# Mutations in a nanobody against a planctomycete glutaredoxin

The target is glutaredoxin-3 from an unclassified member of the Planctomycetota; the sequence shown may be only one domain of it.

Target, glutaredoxin-3: MKAEIYTWSYCPFCIRAKELLDQRGVAYDEHVMDGKDAELGEVKRKFDHGTVPIVLLDGEFIGGFSELQAVDRAGGLKD

Starting binder, a nanobody: QVQLQESGGGLVQAGGSLRLSCAASGNISYFDNAGWYRQAPGKEREFVAAIEKDGNTLYADSVKGRFTISRDNAKNTVYLQMNSLKPEDTAVYYCASLDGKYWGQGTQVTVSS

Predicted structure:
């Protein structure tokens, strides 16, 4: 499976999300949104999600860090 | 543009408590997701606690169970309640937006043994 995440560099939730994906061996493309407020605003509106990280798994929006943790607890993060 | 002003730092004895405040002014939408960071002399700045606009929180392992981050959206203020303080908590505490763009000036917390 492959993840796509939208992040801020100083965001601890984003850092924890990347650590979890690394621990599970899930490859991901990271969009670092530092200084890209307009672009991030469009992504937030598209997914109706007001925080980072914004996480997609195999192209499906799942939420942020809390939702990624829930997927992991259910055994859904598979390399 | 958001301006962040920390307050509530000071000198406290070990085992004591202190409450930091971070008041936001200007365009407060830039402070929807906020956090506290700290830097002790000779050390790198480290994450302490974060809170999102929906109320989700996250803590560094070193402060979990002792510190509580909270917010009062009517006052555009984020708080850090620090209990059971230890000398190793001595640092300058900064509040910041989680995008890393806006930082307060810092408030000194000194914990004496």
């Amino acid at each position: 499976m492959k993840a796509e995440i939208y992040t801020w560099s100083y965001c601890p939730f984003c850092i924890r999300a990347k650590e979890l994906l690394d621990q599970r061996g899930v490859a991901y493309d990271e969009h670092v949104m530092d200084g890209k407020d307009a672009e991030l605003g469009e992504v937030k509106r598209k997914f109706d999600h007001g925080t980072v990280p914004i996480v997609l798994l195999d192209g499906e929006f799942i939420g942020g860090f809390s939702e990624l943790q829930a997927v992991d607890r259910a055994g859904g993060l598979k390399d | 543009q958001v301006q962040l002003q920390e307050s509530g730092g000071g000198l406290v004895q070990a085992g004591g408590s202190l409450r930091l405040s971070c008041a936001a002014s200007g365009n407060i939408s830039y402070f929807d997701n906020a956090g506290w960071y700290r830097q002790a002399p000779g050390k790198e700045r480290e994450f302490v606690a974060a809170i999102e606009k929906d109320g989700n929180t996250l803590y560094a392992d070193s402060v979990k169970g002792r510190f509580t981050i909270s917010r009062d959206n009517a006052k555009n203020t984020v708080y850090l309640q620090m209990n059971s303080l230890k000398p190793e908590d001595t640092a300058v505490y900064y509040c910041a937006s989680l995008d890393g763009k806006y930082w307060g000036q810092g408030t000194q917390v000194t914990v004496s043994s």

Residues are counted straight along each chain, not by an antibody numbering scheme. Structures and binding outcomes alike were computed here, and nothing was measured at the bench.

Glutaredoxins are small redox proteins that work through cysteine chemistry. The target surface discussed here includes C11 and its neighbors. W8, Y10, C11, H49, T51 and V52 lie in loops, while P12, F13, R16, D37, L40, K44, F65, S66, E67 and Q69 lie in helices. It is a mixed surface: aromatic and oily around W8, P12, F13 and F65, with positive charges at R16 and K44 and negative ones at D37 and E67.

For the starting binder, the model did not settle on a reliable placement against this surface. Each step below was tried on the parent sequence, meaning the best design up to that point.

## Step 1: T57->F + G100->M

T57 sits in the binder's CDR2 and G100 in its CDR3. With no reliable placement of the parent sequence, their original contacts were unknown. The pair put a large aromatic ring at 57 and a long, flexible side chain at 100.

Predicted binding was weaker, and the parent sequence stayed as it was. The variant had no dependable placement either, so the contacts cannot explain the drop or divide it between the two mutations.

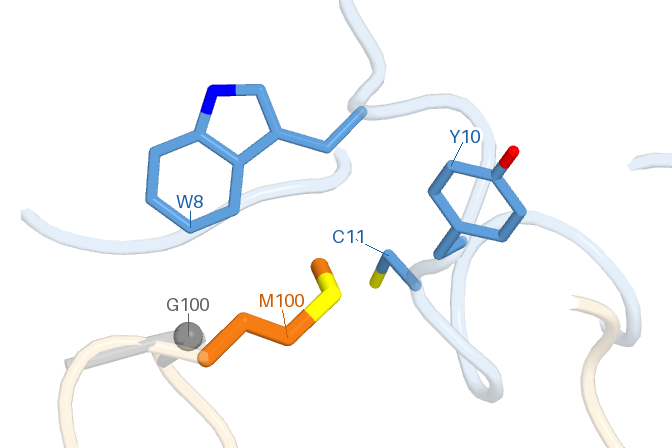
Close-up of G100->M, with the old side chain in gray, the new one in orange and target residues W8, Y10 and C11 in blue; the old binder is laid onto the new pose. Each close-up shows one of several predicted models, with close polar atoms joined by dashes; a bond that most other predictions lack is treated as absent in the text.

## Step 2: D99->L

D99, in CDR3, carries a negative charge, and leucine replaced it with an oily side chain of similar size. What D99 touched was still unknown.

This change also gave weaker predicted binding and was not kept. The new contacts could not be read, but the loss of charge is a plausible cause, since it is the main difference between the two side chains.

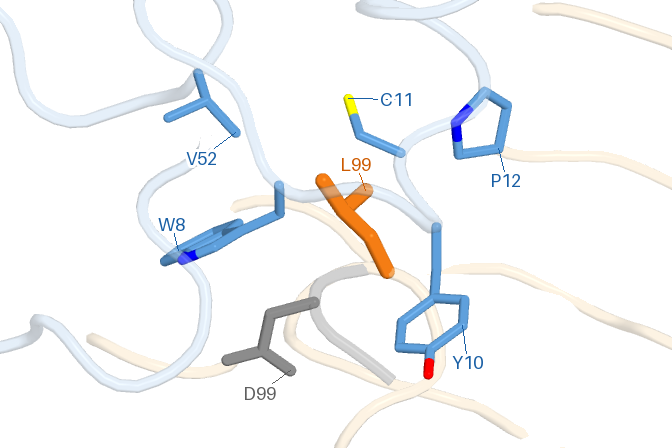
Close-up of D99->L near target residues W8, Y10, C11, P12 and V52, with the old binder laid onto the new pose.

## Step 3: A50->N + L58->V

Both positions are in CDR2. Asparagine made A50 larger and more polar, while valine trimmed L58 but kept it oily. Neither original residue had contacts that could be trusted.

The prediction was weaker binding, so both mutations were dropped. The model again offered no firm placement, and the two effects cannot be separated.

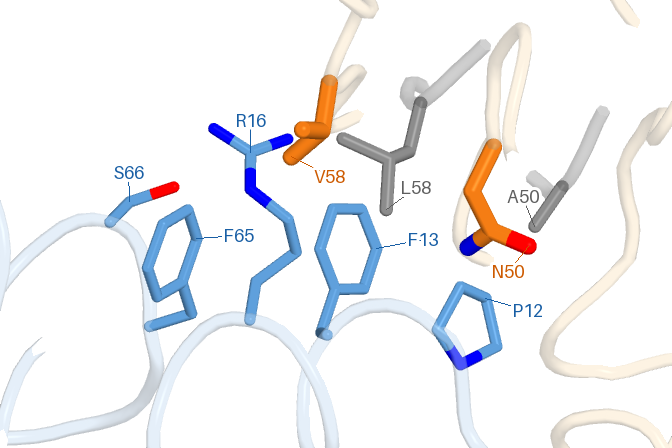
Close-up of L58->V and A50->N near target residues P12, F13, R16, F65 and S66.

## Step 4: I51->F

I51 is another CDR2 residue, with original contacts unknown. Phenylalanine kept the position oily but swapped a branched side chain for an aromatic ring.

Predicted binding was stronger, and F51 was carried forward in the new parent sequence. F51 itself made no lasting contact with the target, so the contacts do not account for the gain. An indirect effect, through the shape or stability of the loop, is possible.

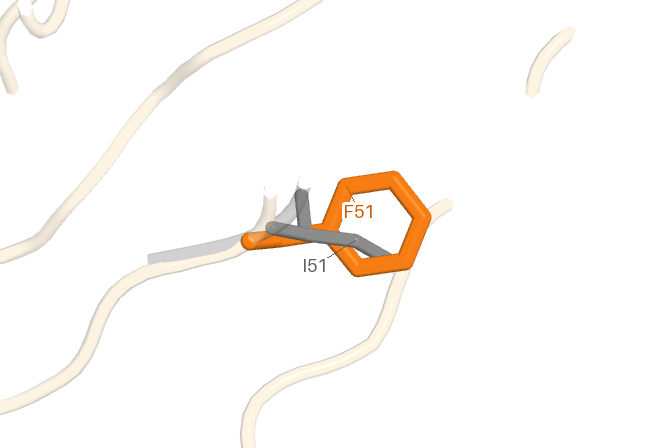
Close-up of I51->F, with no target residue close enough to be drawn.

## Step 5: D99->T

In the parent sequence, now with F51, D99 rested against the target's W8. Threonine is smaller and polar but has no charge.

Predicted binding was much weaker, and D99 was retained. The variant lost its reliable placement, so no new contact can be described. As with leucine in step 2, the missing negative charge is a likely reason.

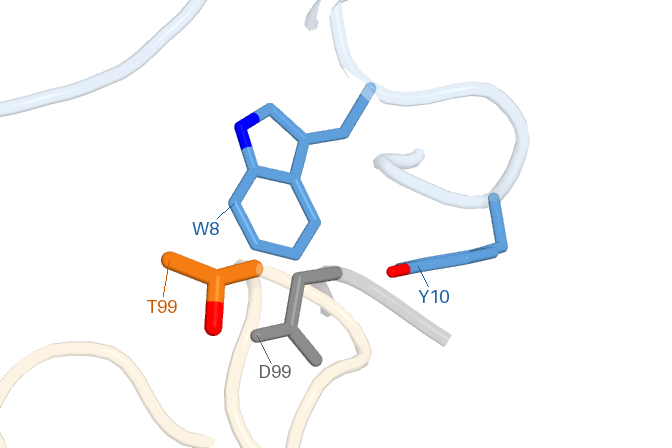
Close-up of D99->T near target residues W8 and Y10.

## Step 6: T57->S

T57 only grazed the target's F13. Serine keeps the hydroxyl group and removes a methyl group.

The change weakened predicted binding, and T57 stayed. S57 still grazed F13, so the listed contacts show no clear cause; the lost methyl group may have mattered a little at this oily neighbor.

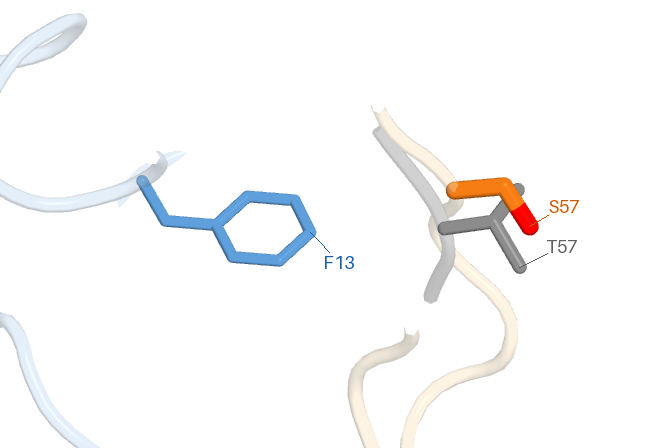
Close-up of T57->S near target residue F13.

## Step 7: E52->Y + T57->S

E52, in CDR2, lay against F13 and T51 of the target, and T57 made its slight contact with F13. Tyrosine brought a bulky, uncharged ring to position 52, alongside the serine from step 6.

Predicted binding was much weaker, and neither mutation was kept. Contacts in the variant were too uncertain to read. Because T57->S alone had cost less, E52->Y probably added to the loss, perhaps by removing the negative charge.

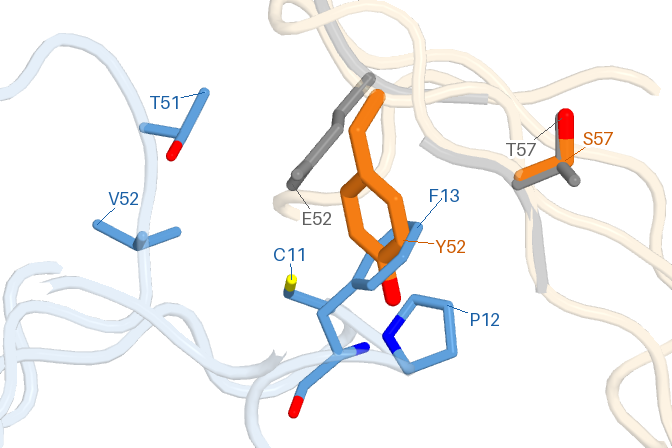
Close-up of E52->Y and T57->S near target residues C11, P12, F13, T51 and V52, with the variant laid onto the earlier design's pose.

## Step 8: E52->D + L98->I

E52 touched F13 and T51. L98, in CDR3, lay against W8, C11, P12 and F13, and its backbone hydrogen-bonded to the backbone of C11. Aspartate shortens the acid at 52, and isoleucine moves a branch in the oily side chain at 98.

Predicted binding was essentially unchanged, and the parent sequence was left alone. D52 kept F13 but lost T51; I98 lost F13 but kept its other contacts and the backbone hydrogen bond. Both swaps preserve the basic chemistry, which probably explains the small net effect.

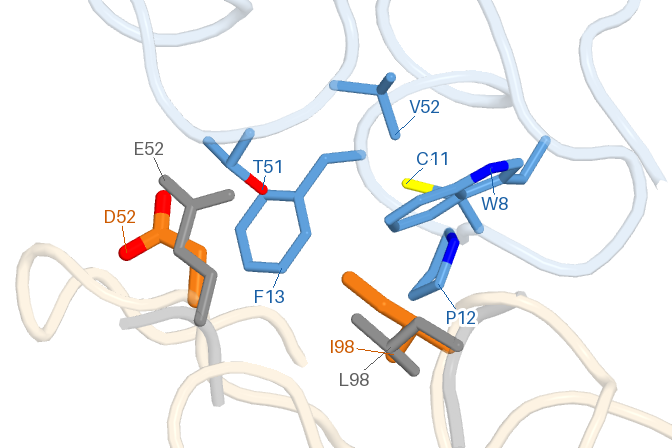
Close-up of L98->I and E52->D near target residues W8, C11, P12, F13, T51 and V52.

## Step 9: E52->M + G100->I

E52 was in contact with F13 and T51, and G100 lightly touched Y10. Methionine is about as long as glutamate but uncharged, while isoleucine put a bulky, branched side chain where there had been none.

Binding was predicted to be much weaker, and both mutations were discarded. No trustworthy contacts emerged. The lost charge at 52 and the added bulk at 100 are both reasonable suspects, but this pair cannot tell them apart.

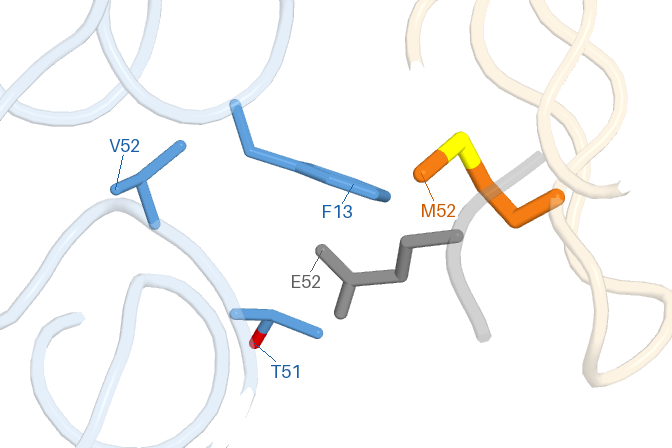
Close-up of E52->M near target residues F13, T51 and V52.

## Step 10: K53->R + N56->R

Both residues are in CDR2. K53 touched T51, while N56 touched F13 and hydrogen-bonded to S66. Arginine preserved the positive charge at 53 but replaced a compact polar side chain at 56 with a long, charged one.

Predicted binding was weaker, so K53 and N56 remained. The placement became unreliable. Disruption of the compact polar contact at N56 could explain the loss, although the two arginines were not tested apart.

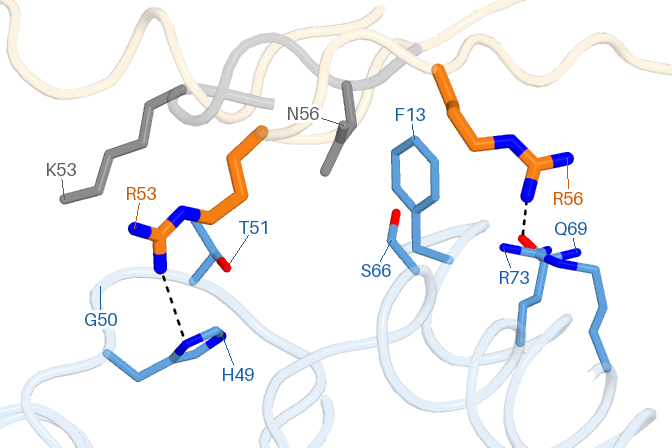
Close-up of N56->R and K53->R near target residues F13, H49, G50, T51, S66, Q69 and R73.

## Step 11: L58->E + G100->E

L58 lay against P12, F13 and R16 of the target, and G100 skimmed Y10. The pair added two negative charges, one in CDR2 and one in CDR3.

Predicted binding was much weaker, and the parent sequence did not change. The model no longer gave a firm placement, so it is unclear whether E58 met R16. The charge and bulk at 100, the loss of an oily residue at 58, or both could be to blame.

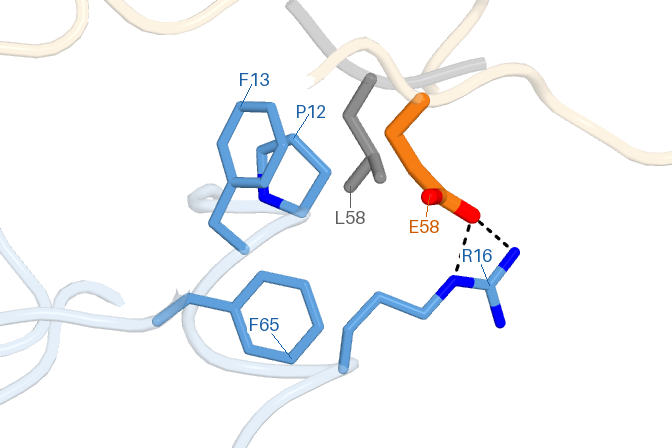
Close-up of L58->E near target residues P12, F13, R16 and F65.

## Step 12: K53->S + T57->V

K53 touched T51, and T57 had its marginal contact with F13. Serine removed the length and charge of K53; valine kept the approximate shape of T57 but replaced its hydroxyl group with a methyl group.

The pair gave weaker predicted binding and was not adopted. Its contacts could not be resolved. The lost positive charge at 53 is one possible reason, but valine may have contributed.

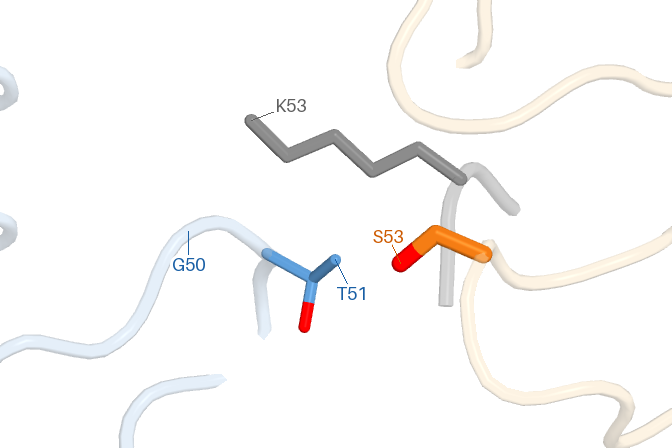
Close-up of K53->S near target residues G50 and T51.

## Step 13: K53->H

Here K53, still resting against T51, was changed alone. Histidine is shorter and usually carries much less positive charge than lysine.

Predicted binding was weaker, and K53 was retained. H53 still touched T51, so that contact does not explain the result. Reduced charge or reach is a reasonable inference.

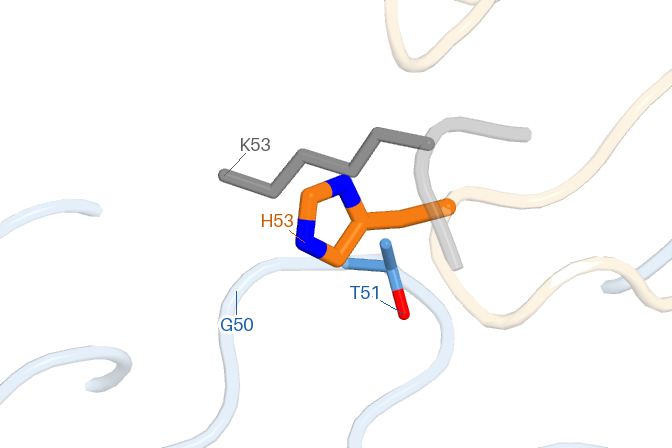
Close-up of K53->H near target residues G50 and T51.

## Step 14: N33->D + E52->D

N33, in CDR1, lightly touched W8 and T51, while E52 lay against F13 and T51. Aspartate added a negative charge at 33 and shortened the existing acid at 52.

Predicted binding was much stronger, and D33 and D52 joined F51 in the new parent sequence. D33 kept only its light contact with W8, D52 kept both of its partners, and the L98 backbone lost its hydrogen bond to C11. These contacts do not explain so large a gain. Nor can it be assigned to one mutation: E52->D had made little difference in step 8, but there it was paired with L98->I.

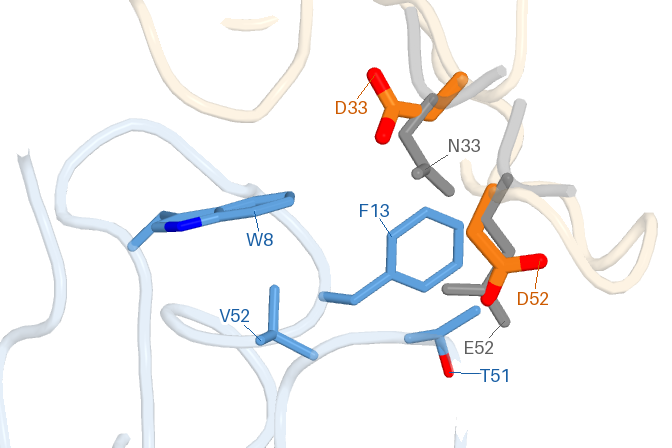
Close-up of E52->D and N33->D near target residues W8, F13, T51 and V52.

## Step 15: L98->R + D99->E

L98 now lay against W8, P12 and F13, and D99 against W8. Arginine replaced an oily side chain with a long, positively charged one, while glutamate lengthened the acid at 99.

Predicted binding was much weaker, and both original residues stayed. No reliable contacts remained to compare. A charged side chain suits the oily surroundings of L98 poorly, which may be the larger problem, but the longer acid cannot be cleared.

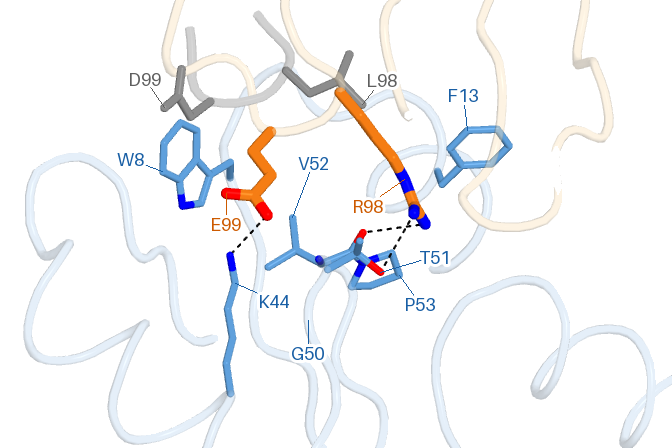
Close-up of L98->R and D99->E near target residues W8, F13, K44, G50, T51, V52 and P53.

## Step 16: L58->Y + L98->V

L58 was in contact with P12, F13 and R16, and L98 with W8, P12 and F13. Tyrosine made position 58 larger and aromatic; valine made position 98 smaller but still oily.

The result was much weaker predicted binding, and neither mutation was kept. With the placement uncertain, excess bulk at 58 and lost reach at 98 are both possible causes.

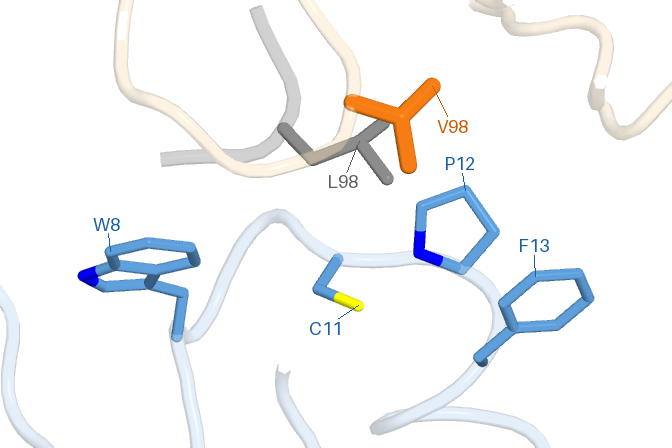
Close-up of L98->V near target residues W8, C11, P12 and F13.

## Step 17: D52->G + N56->P

D52 lay against F13 and T51. N56 touched F13 and hydrogen-bonded to S66. Glycine removed the side chain at 52, and proline removed the polar group at 56.

Predicted binding was much weaker, so D52 and N56 stayed. G52 had only a trace of contact with F13, while P56 still touched F13 but lost the hydrogen bond to S66. Both losses fit the outcome, and their shares are unknown.

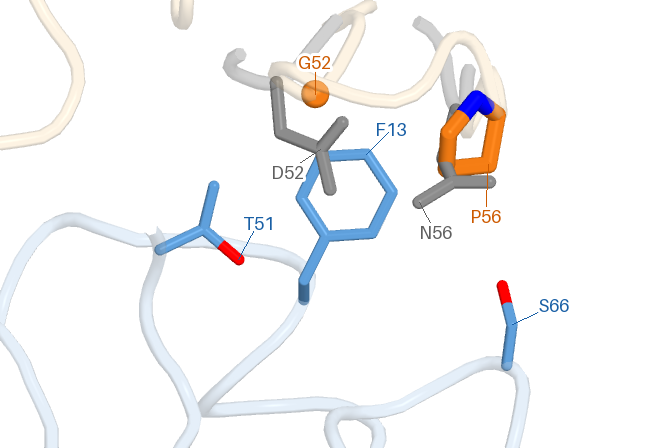
Close-up of N56->P and D52->G near target residues F13, T51 and S66.

## Step 18: D52->L

This step changed D52 alone, from its position against F13 and T51. Leucine is larger, oily and uncharged.

Predicted binding was much weaker, and D52 was retained. The variant had no dependable placement. Although F13 might seem to welcome an oily partner, the result suggests that the acid's charge or polarity matters more here.

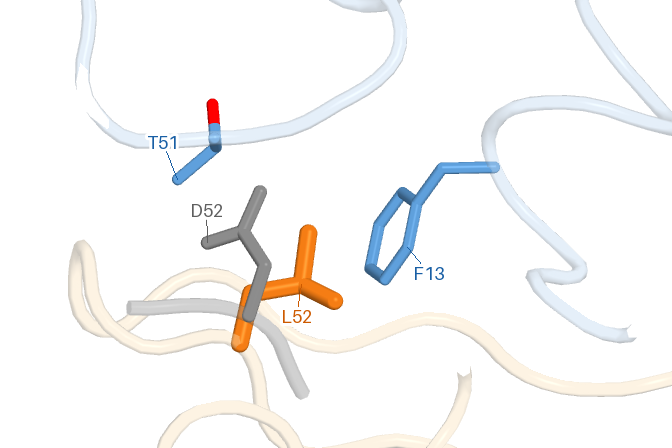
Close-up of D52->L near target residues F13 and T51, with the variant laid onto the earlier design's pose.

## Step 19: L58->E + T57->I

L58 touched P12, F13 and R16, while T57 grazed F13. Glutamate brought a negative charge to 58, and isoleucine made 57 larger and oilier.

Predicted binding was much stronger, and both mutations entered the parent sequence. E58 kept all three contacts and formed a salt bridge with R16; I57 still only grazed F13. The binder also shifted on the target. Y37 gained contact with W8, and D54 gained contact with S66 and a hydrogen bond to it. In exchange, D52 lost T51, L98 lost W8, and the Y59 backbone lost a hydrogen bond to R16.

The new salt bridge is a likely contributor, but the two mutations were not separated. E58 had appeared in step 11 with G100->E and without D33 and D52, so its effect may depend on its companions.

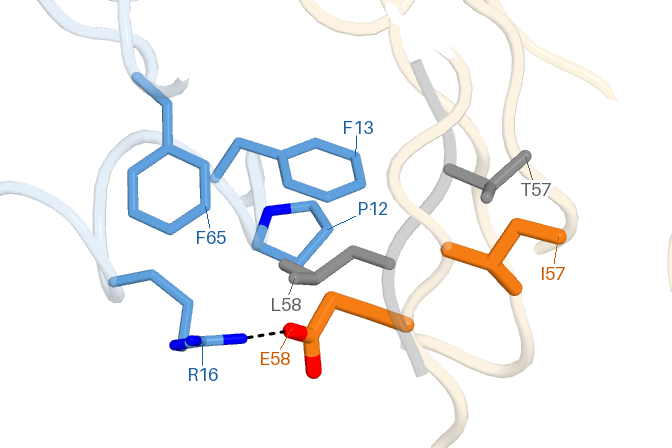
Close-up of L58->E and T57->I near target residues P12, F13, R16 and F65.

## The final design

The best design overall was the one from step 19. It carries N33->D, I51->F, E52->D, T57->I and L58->E, and its predicted binding is much stronger than that of the starting binder.

Final binder: QVQLQESGGGLVQAGGSLRLSCAASGNISYFDDAGWYRQAPGKEREFVAAFDKDGNIEYADSVKGRFTISRDNAKNTVYLQMNSLKPEDTAVYYCASLDGKYWGQGTQVTVSS

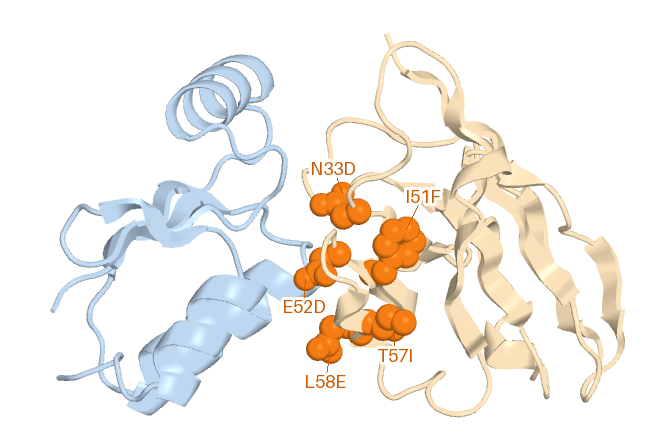
The whole final complex, with the target in pale blue, the binder in pale orange and the side chains that differ from the start shown as orange spheres.

## What this target wants from a binder

The predictions favor a binder that combines contact with the oily surface and well-placed charges. In the final model, CDR2 carries much of the interface. E58 touches P12 and F13 and pairs with R16, which favors a long acid at 58, at least alongside I57. K53 forms a salt bridge with E67, which favors keeping lysine; histidine alone was predicted to be weaker. N56 touches F13 and F65 and hydrogen-bonds to S66, so a compact polar side chain looks best there. D54 also hydrogen-bonds to S66, though it sits close to the like-charged E67, a possible weak point.

Position 52 favors an acid. Leucine alone was much worse in prediction, and tyrosine, methionine and glycine also fared badly, though each came with another mutation. Its contact with F13 does not fully explain this preference.

In CDR3, D99 forms a salt bridge with K44. Leucine and threonine each weakened predicted binding when tested alone, so the negative charge is worth keeping. L98 touches F13, and an oily side chain is the sensible choice: isoleucine was tolerated in a pair, while arginine and valine appeared in much weaker pairs. K101 adds contact with D37. Glycine is the cautious choice at 100, since every pair that replaced it was predicted to be weaker, although none tested that position alone.

Around these loops, A50 and F47 touch P12, W103 touches W8, and the Y37 side chain touches W8 and hydrogen-bonds to the backbone of Y10. These contacts favor keeping a small residue at 50 and the aromatic framework residues. F51 helped in prediction without steady target contact, a reminder that a useful mutation need not touch the target.

The main things to avoid are removing the acids at 52 and 99, placing a charge at 98, and giving up the polar group at 56. The last two cautions rest on paired mutations and are less certain. The benefits of D33 and I57 also remain unseparated from those of their partners.